# Mutational analysis of a minibinder against a Terrabacteria ATP-binding protein

Target, an ATP-binding protein from the Terrabacteria group: MAQDRITLTVPSRPEYAKTVRMTAAAIVSRTSLPYDEVDDIRIAAEELFVYACDHSPHEGEVEVEFLIDESNVQIRATLGDAARVADEDAERRAAYATFILGAVCDHFEMSSDDRGTHLTVIKNLPEDQGATESNDGEG

Starting design, a 67-residue minibinder: QRPFKSEDSEKVKEALKELIRLLREIAKGDFSDEKEERVEELLEILFGSEEERDYFKEHRLERFALQ

A model of the two together, with the target as the first chain:
Amino acid sequence: MAQDRITLTVPSRPEYAKTVRMTAAAIVSRTSLPYDEVDDIRIAAEELFVYACDHSPHEGEVEVEFLIDESNVQIRATLGDAARVADEDAERRAAYATFILGAVCDHFEMSSDDRGTHLTVIKNLPEDQGATESNDGEG
Amino acid sequence: QRPFKSEDSEKVKEALKELIRLLREIAKGDFSDEKEERVEELLEILFGSEEERDYFKEHRLERFALQ
Repeated sequence: MAQDRITLTVPSRPEYAKTVRMTAAAIVSRTSLPYDEVDDIRIAAEELFVYACDHSPHEGEVEVEFLIDESNVQIRATLGDAARVADEDAERRAAYATFILGAVCDHFEMSSDDRGTHLTVIKNLPEDQGATESNDGEG
Repeated sequence: QRPFKSEDSEKVKEALKELIRLLREIAKGDFSDEKEERVEELLEILFGSEEERDYFKEHRLERFALQ
């Protein structure tokens, strides 16, 4: 099971949100996701990136990874060690982002480790049709 | 602290899913009076004030259109 990984590093400024959105659309347009779910990924990528910008140093960068295999598409934004507390407008945007990500993705989580704070969303790919009967009998 | 009128998170998620689907259809040119009415209903379900609806429209709706 091969996982493709595409990494995009952009300045942490919202004016690059369109670049992230377009990259996400291009990457996932070749998956088995229906068109509306590809659009869900575009929405998620942009919300994730803007969230990351709001919580990153103004002169920093955001690393966005796209991880794709037969089971799902994952998007991961990494804020690094220098994540900052968002201002009032950014907190308002973050609150909306959390609900939107929950509505368009199958899974959303935030985590932290020694590399920084990570925001991860997962969109599951559709199952194959018509092949469930098979039977080897064991795995 | 909640950005939406309802405290029922599942109701909010379902309303957002439907809203996003309708806006996507409209952006593709598949629109009708019924769809526009439903969009208004969903915005009223989601937001308790005109100020909050306007904030959401100004900062989020363009992202839901196909580009």

The site on the target had two main parts. One helix presented an acidic face, with D36, D39, D40, E46 and E47 around I43. Another offered a hydrophobic ridge of Y96, F99, I100 and A103, with the charged D89, R92 and R93 at one end. The starting binder reached both through helices 1 and 3, while its loop residues P3, F4 and F47 lay against the ridge.

All structures and outcomes described here were computed, and none was tested by experiment. In each round, mutations were made in the best design so far, called the template, and the variant was compared with it.

## Helix 3 and its polar partners

Round 1 introduced L66E, which was predicted to be damaging. Binder L66, near the end of helix 3, had rested against target D39. The variant could not be placed reliably on the target, so its contacts were unknown, but a carboxylate beside that aspartate would plausibly be repelled.

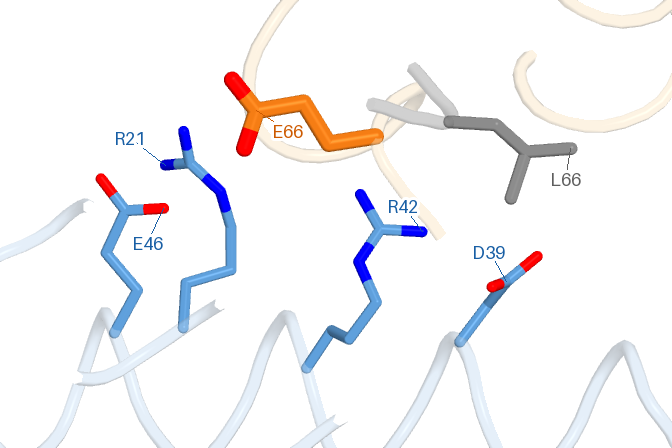
L66E is overlaid on the earlier pose near target R21, D39, R42 and E46, with the old side chain gray, the new one orange and target residues blue. Here and below, any dashes link polar atoms that lie close in one sampled model; the discussion ignores those that don't recur across predictions.

With E52W in round 2, the modelled interaction became much weaker. Binder E52 had formed a hydrogen bond with target Y96, and the tryptophan variant had no dependable binding geometry. An indole cannot accept hydrogen bonds as a carboxylate does, and its bulk may also have been hard to fit beside the tyrosine.

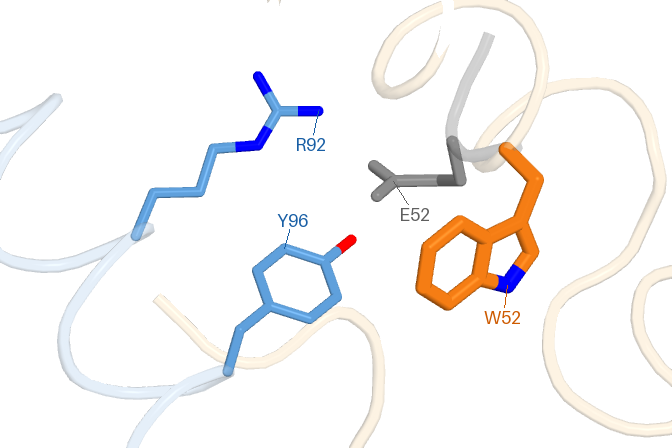
E52W is superimposed on the earlier pose beside target R92 and Y96.

R63N, in round 3, was predicted to be tolerated, with no gain to displace the template. Binder R63 had made salt bridges with target E46 and E47, whereas the asparagine made a backbone hydrogen bond with target R21. Either the new bond compensated, or the salt bridges contributed little in this pose.

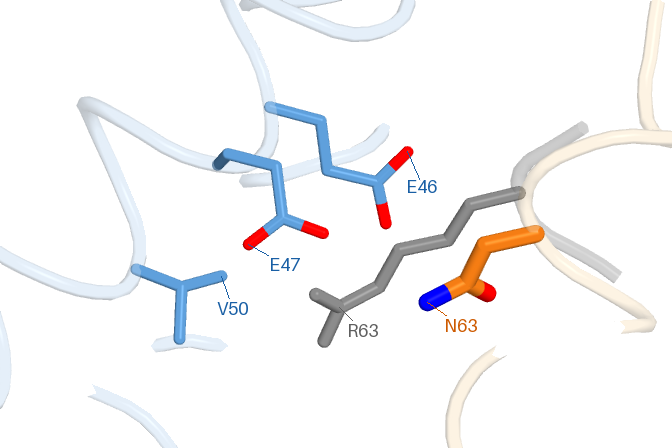
R63N is shown with target E46, E47 and V50.

## The hydrophobic ridge and the acidic edge

Round 4 combined S9D, V12A, F47Q and L66P, a set predicted to be severely damaging. In the template, binder S9 had grazed target F99, V12 had leaned on the same ring, F47 had met target Y96, and L66 had touched target D39. No trustworthy complex emerged for the variant. Alanine and glutamine would offer the ridge less nonpolar surface, and proline could distort the end of helix 3, but no single mutation could be blamed.

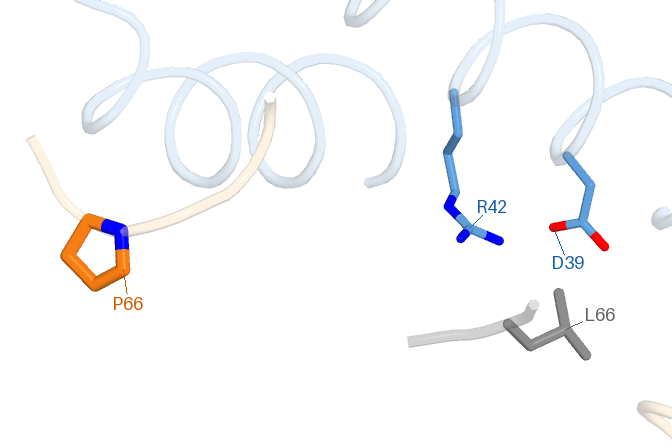
L66P is overlaid on the earlier pose near target D39 and R42.

The pair L16F and K17W made the modelled interaction far weaker in round 5. Binder L16 had sat against target F99, and K17 against target A103. With aromatic rings at both positions, the binder's placement became uncertain. Crowding between helix 1 and the ridge was a possible cause, suggesting that a hydrophobic surface does not necessarily reward larger hydrophobic side chains.

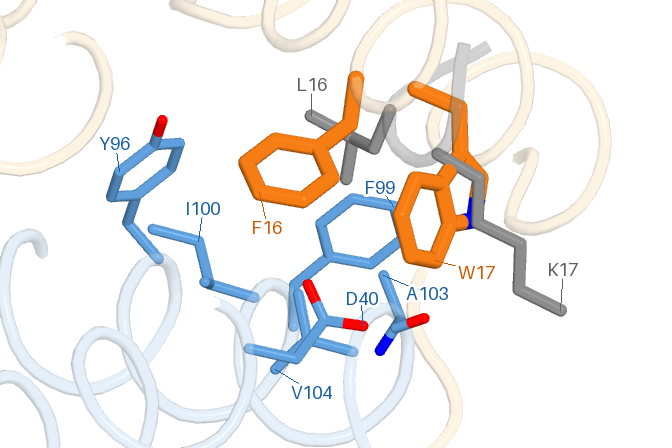
L16F and K17W appear among target D40, Y96, F99, I100, A103 and V104.

In round 6, L16V, R24K, F47Y and Y55D were together predicted to be highly damaging. Binder L16 had contacted target F99, R24 had formed salt bridges with target D39 and D40, and F47 and Y55 had both lain against target Y96, with Y55 also reaching target R92. The variant gave no credible pose. Three of these substitutions were fairly conservative, yet the set altered contacts on both target helices, and their individual effects could not be separated.

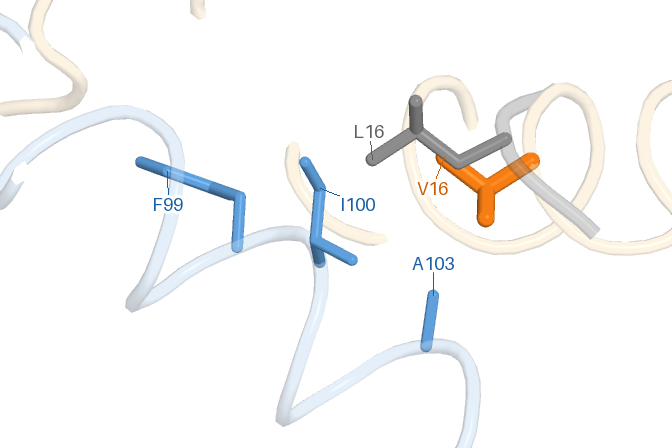
L16V is placed on the earlier pose beside target F99, I100 and A103.

Round 7 tested F47G alone, and the modelled interaction weakened sharply. Glycine removed the ring that had packed against target Y96, and the binder no longer docked convincingly. This single mutation pointed to F47 as an important residue, probably for its aromatic packing, although glycine may also have loosened the loop.

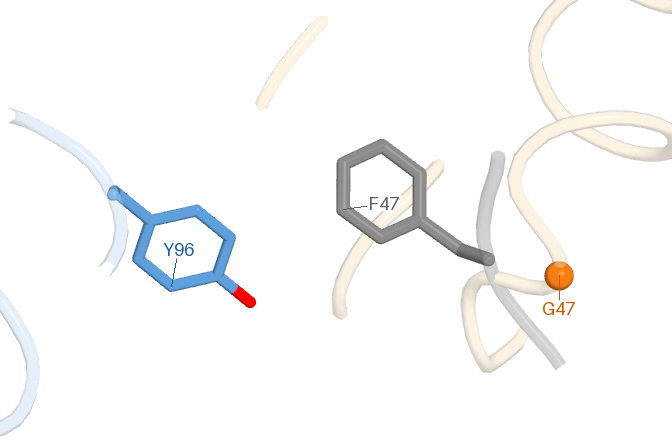
F47G is overlaid on the earlier pose next to target Y96.

L66D was predicted to be damaging in round 8, so the starting design remained the template. An acid again replaced the leucine that had touched target D39, and again the binding geometry was unresolved. The agreement between aspartate and glutamate suggested that negative charge, or the loss of leucine's packing, mattered more than side-chain length.

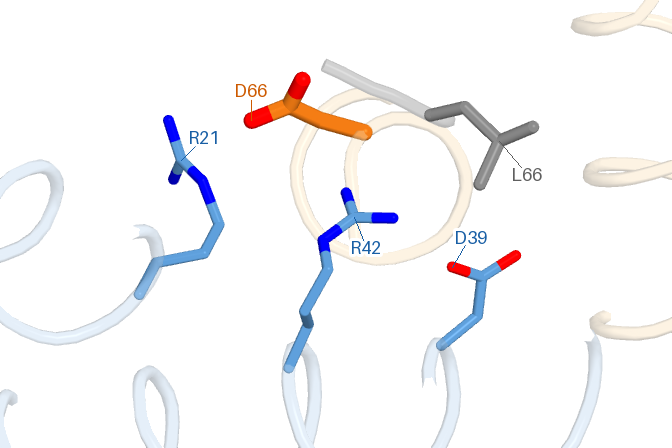
L66D is superimposed on the earlier pose near target R21, D39 and R42.

## Helices 1 and 2

Round 9 paired E14K with I45K, and the modelled interaction became much stronger. This variant became the template. Neither position held a persistent contact with the target before or after mutation, but the binder shifted on the site. Binder K13 gained a salt bridge with target D40, while also approaching the like-charged target K123, and binder K17 gained a hydrogen bond to the backbone of target D36. Binder P3 left target A95 and Y96, and binder F4 also left Y96.

The added positive charge may have favored a pose that brought helix 1 closer to the acidic face. Direct contacts of the new lysines did not explain the gain, and neither mutation was tested alone.

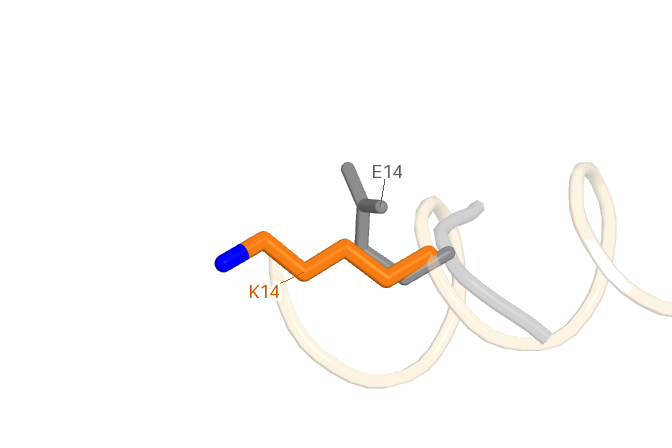
E14K is shown with the old binder laid onto the new pose and no target residue near enough to draw.

K13R, in round 10, was predicted to be advantageous and was carried forward. The lysine had paired with target D40 and lain against target A103 and V104. Arginine gave up that packing but formed salt bridges with both D36 and D40, still close to target K123. Elsewhere, binder I20 came into contact with target I43. The broad guanidinium group was probably better able than lysine's amine to span acids one helical turn apart.

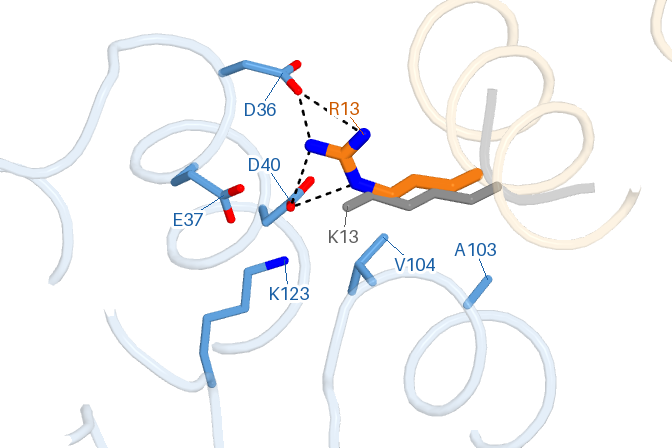
K13R is shown with target D36, E37, D40, A103, V104 and K123.

## Contacts around target R92, Y96 and F99

E52R and R63F together left the modelled interaction much weaker in round 11. Binder E52 had made a backbone hydrogen bond with target Y96, which the arginine only brushed. At position 63, phenylalanine lost the salt bridges to target E46 and E47, kept contact with target V50 and reached target A17. The pose shifted, bringing binder R13 onto target A103 but separating binder I20 from target I43 and binder Q67 from target K18.

The earlier tolerance of R63N cast suspicion on E52R, which put a positive charge near target R92. That inference was tentative, because round 3 had used a different substitution and an earlier pose.

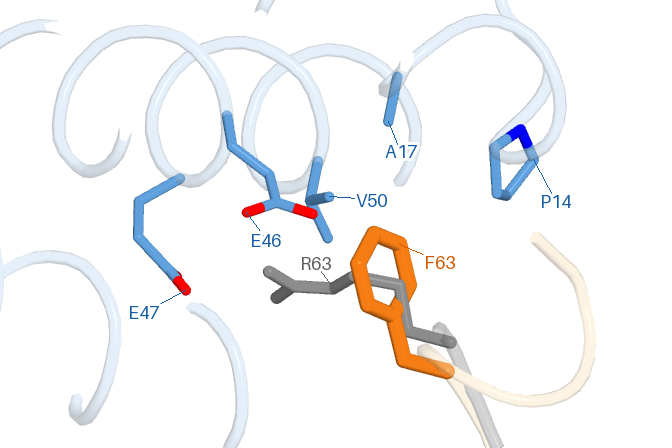
R63F appears with target P14, A17, E46, E47 and V50.

In round 12, E52D was predicted to be tolerated, and the template was unchanged. Aspartate retained the backbone hydrogen bond with target Y96, added further hydrogen bonding and packing there, and formed a salt bridge with target R92. Meanwhile, binder Y55 lost its hydrogen bond to the backbone of target D89. That loss may have offset the gains, since the richer local contacts brought no overall benefit.

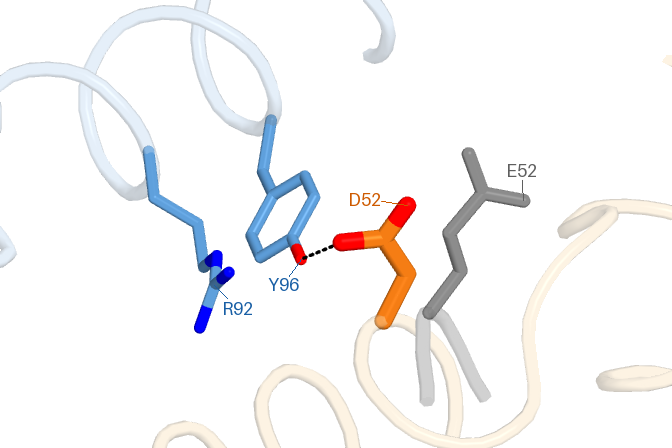
E52D is shown beside target R92 and Y96.

Round 13 brought P3R and F64M, which left the modelled interaction about the same and were not adopted. Binder P3 had no lasting contact in this template, and arginine only skimmed target G102. Binder F64 had been marginally in touch with target E46, while methionine made no stable contact. Both positions appeared peripheral in the shifted pose, which would account for their tolerance.

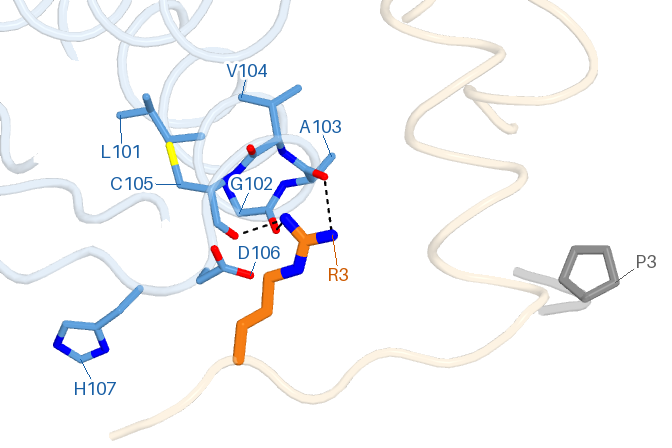
P3R is shown near target residues L101 to H107, with the old binder laid onto the new pose.

V12T and F47R, in round 14, were predicted to be severely damaging. Binder V12 had packed against target F99, and F47 against both Y96 and F99. The variant could not be positioned with confidence. A hydroxyl and a charged group probably made poor replacements for nonpolar surface against these rings, in line with rounds 4 and 7, although the share due to V12T was unknown.

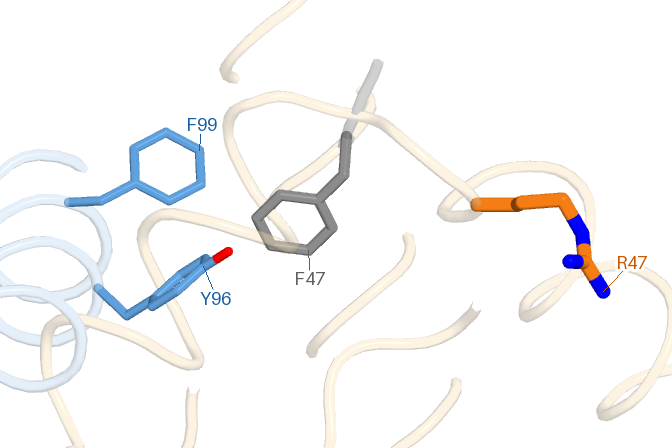
F47R is overlaid on the earlier pose beside target Y96 and F99.

The modelled interaction was essentially unchanged by Y55F in round 15, and the template kept its tyrosine. Removing the hydroxyl eliminated hydrogen bonding to the side chain and backbone of target D89, but the ring still lay against target D89, R92, R93 and Y96. Any contribution from this position therefore seemed to come mainly from the ring.

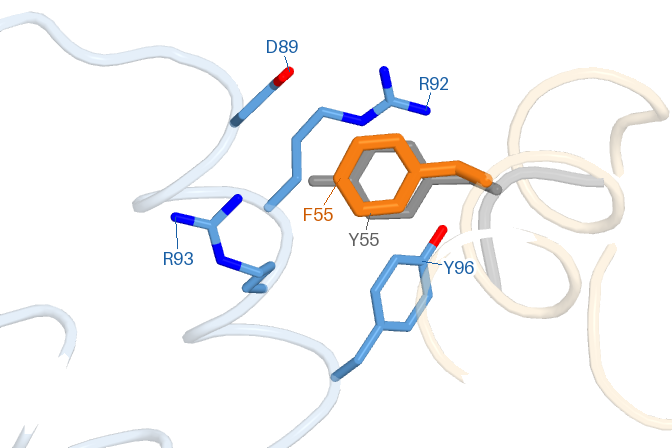
Y55F appears among target D89, R92, R93 and Y96.

Round 16 combined Q1H, P3R, E52D and H59D, and the set was predicted to be advantageous. All four entered the template. Binder position 1 remained without a regular partner, while R3 now lightly touched target R92, A95 and Y96. In place of the backbone hydrogen bond made by E52, binder D52 formed a salt bridge with target R92 and both hydrogen bonded to and packed against target Y96. Binder D59 lay against target R93, as the histidine had. Elsewhere, binder L46 gained contact with target F99, and Y55 lost its contacts with target R93 and the D89 backbone.

Aspartates beside the target's arginines offered a plausible electrostatic explanation. However, E52D alone had been neutral, as had P3R alongside F64M, so the gain could have come from the other mutations or from the combination.

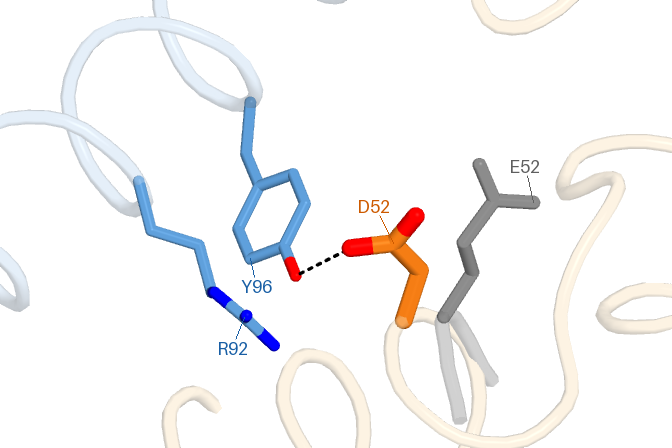
E52D is shown with target R92 and Y96.

## Between the ridge and target E47

With V12F, L46I, Y55E and R60H in round 17, the modelled interaction became far weaker. Binder F12 and I46 both preserved contact with target F99, and F12 also reached target A103. The losses fell along helix 3. Binder E55 retained only target R92, giving up the tyrosine's contacts with D89 and Y96, and H60 merely grazed target I100 where arginine had formed a salt bridge with target E47. Binder E51 also disengaged from target R92, and D52 stopped packing against target Y96. These changes implicated Y55E and R60H without isolating either.

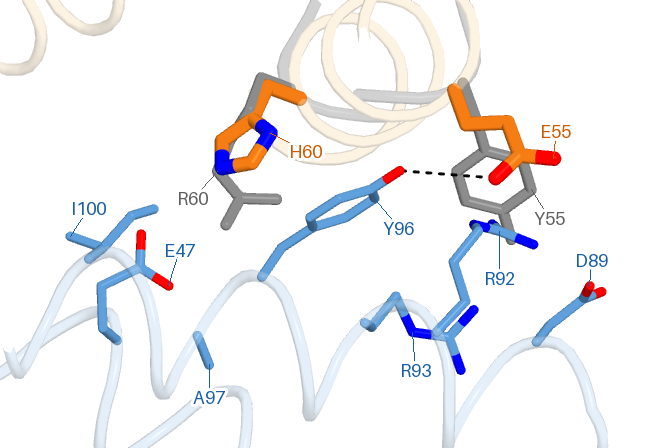
Y55E and R60H appear with target E47, D89, R92, R93, Y96, A97 and I100.

Round 18 tested R60Q, which was predicted to be damaging and was not kept. The salt bridge with target E47 gave way to a glancing contact, as might be expected of a shorter, neutral side chain. Binder I20 also lost its packing against target I43, R24 its salt bridge with target E46, and D52 its packing against target Y96. R60 may thus have helped to seat the binder across both target helices.

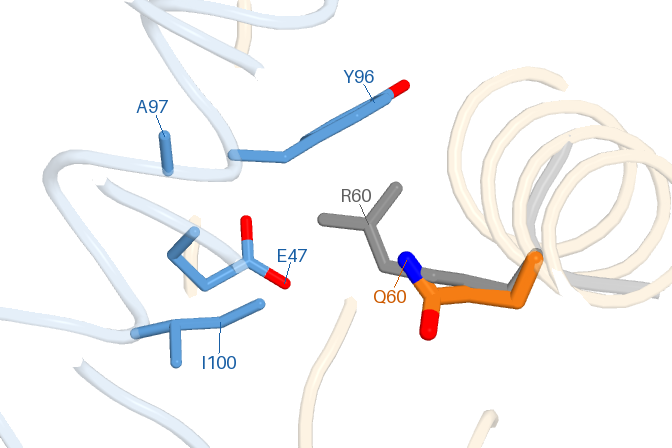
R60Q is shown with target E47, Y96, A97 and I100.

## The interface as a whole

The best design overall came from round 16: HRRFKSEDSEKVRKALKELIRLLREIAKGDFSDEKEERVEELLEKLFGSEEDRDYFKEDRLERFALQ

It carried Q1H, P3R, K13R, E14K, I45K, E52D and H59D. Its interface was predicted with confidence, and its modelled interaction was much stronger than that of the starting design.

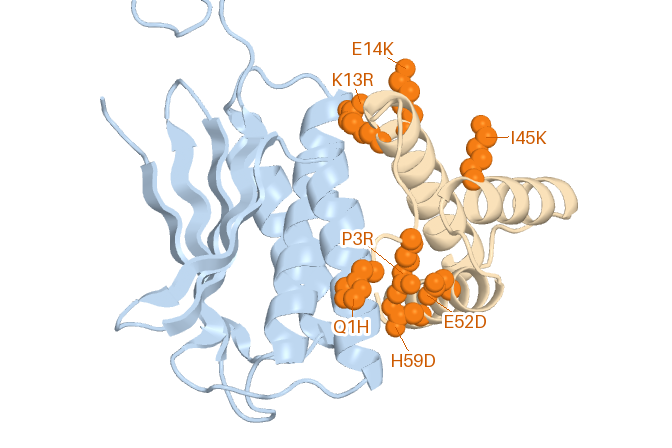
The whole final complex is shown with the target pale blue, the binder pale orange and side chains that differ from the start as orange spheres.

Against the target's hydrophobic ridge, the predictions favored a closely fitted nonpolar surface: binder F4, V12, L16 and L46 around target F99, I20 against target I43 and I100, and aromatic rings at 47, 55 and 56 around target Y96. The evidence was most direct for F47, while position 55 accepted either tyrosine or phenylalanine.

Around this core they favored complementary charges. Binder R13, K17, R24, R60 and R63 met the acidic helix, with single mutations supporting arginine at 13 and 60 and showing 63 to be more forgiving in the starting pose. Lysines at 14 and 45 helped as a pair, without steady contacts of their own. Near target R92 and R93, the best design carried acids at 51, 52 and 59, and either glutamate or aspartate served at 52.

The predictions argued against removing the ring at 47, neutralizing R60, placing tryptophan at 52 or, at least in the starting pose, putting an acid at 66. Combinations that changed the size or polarity of V12 and L16, made position 52 basic or made position 55 acidic were also disfavored, although those mutations were never tested singly.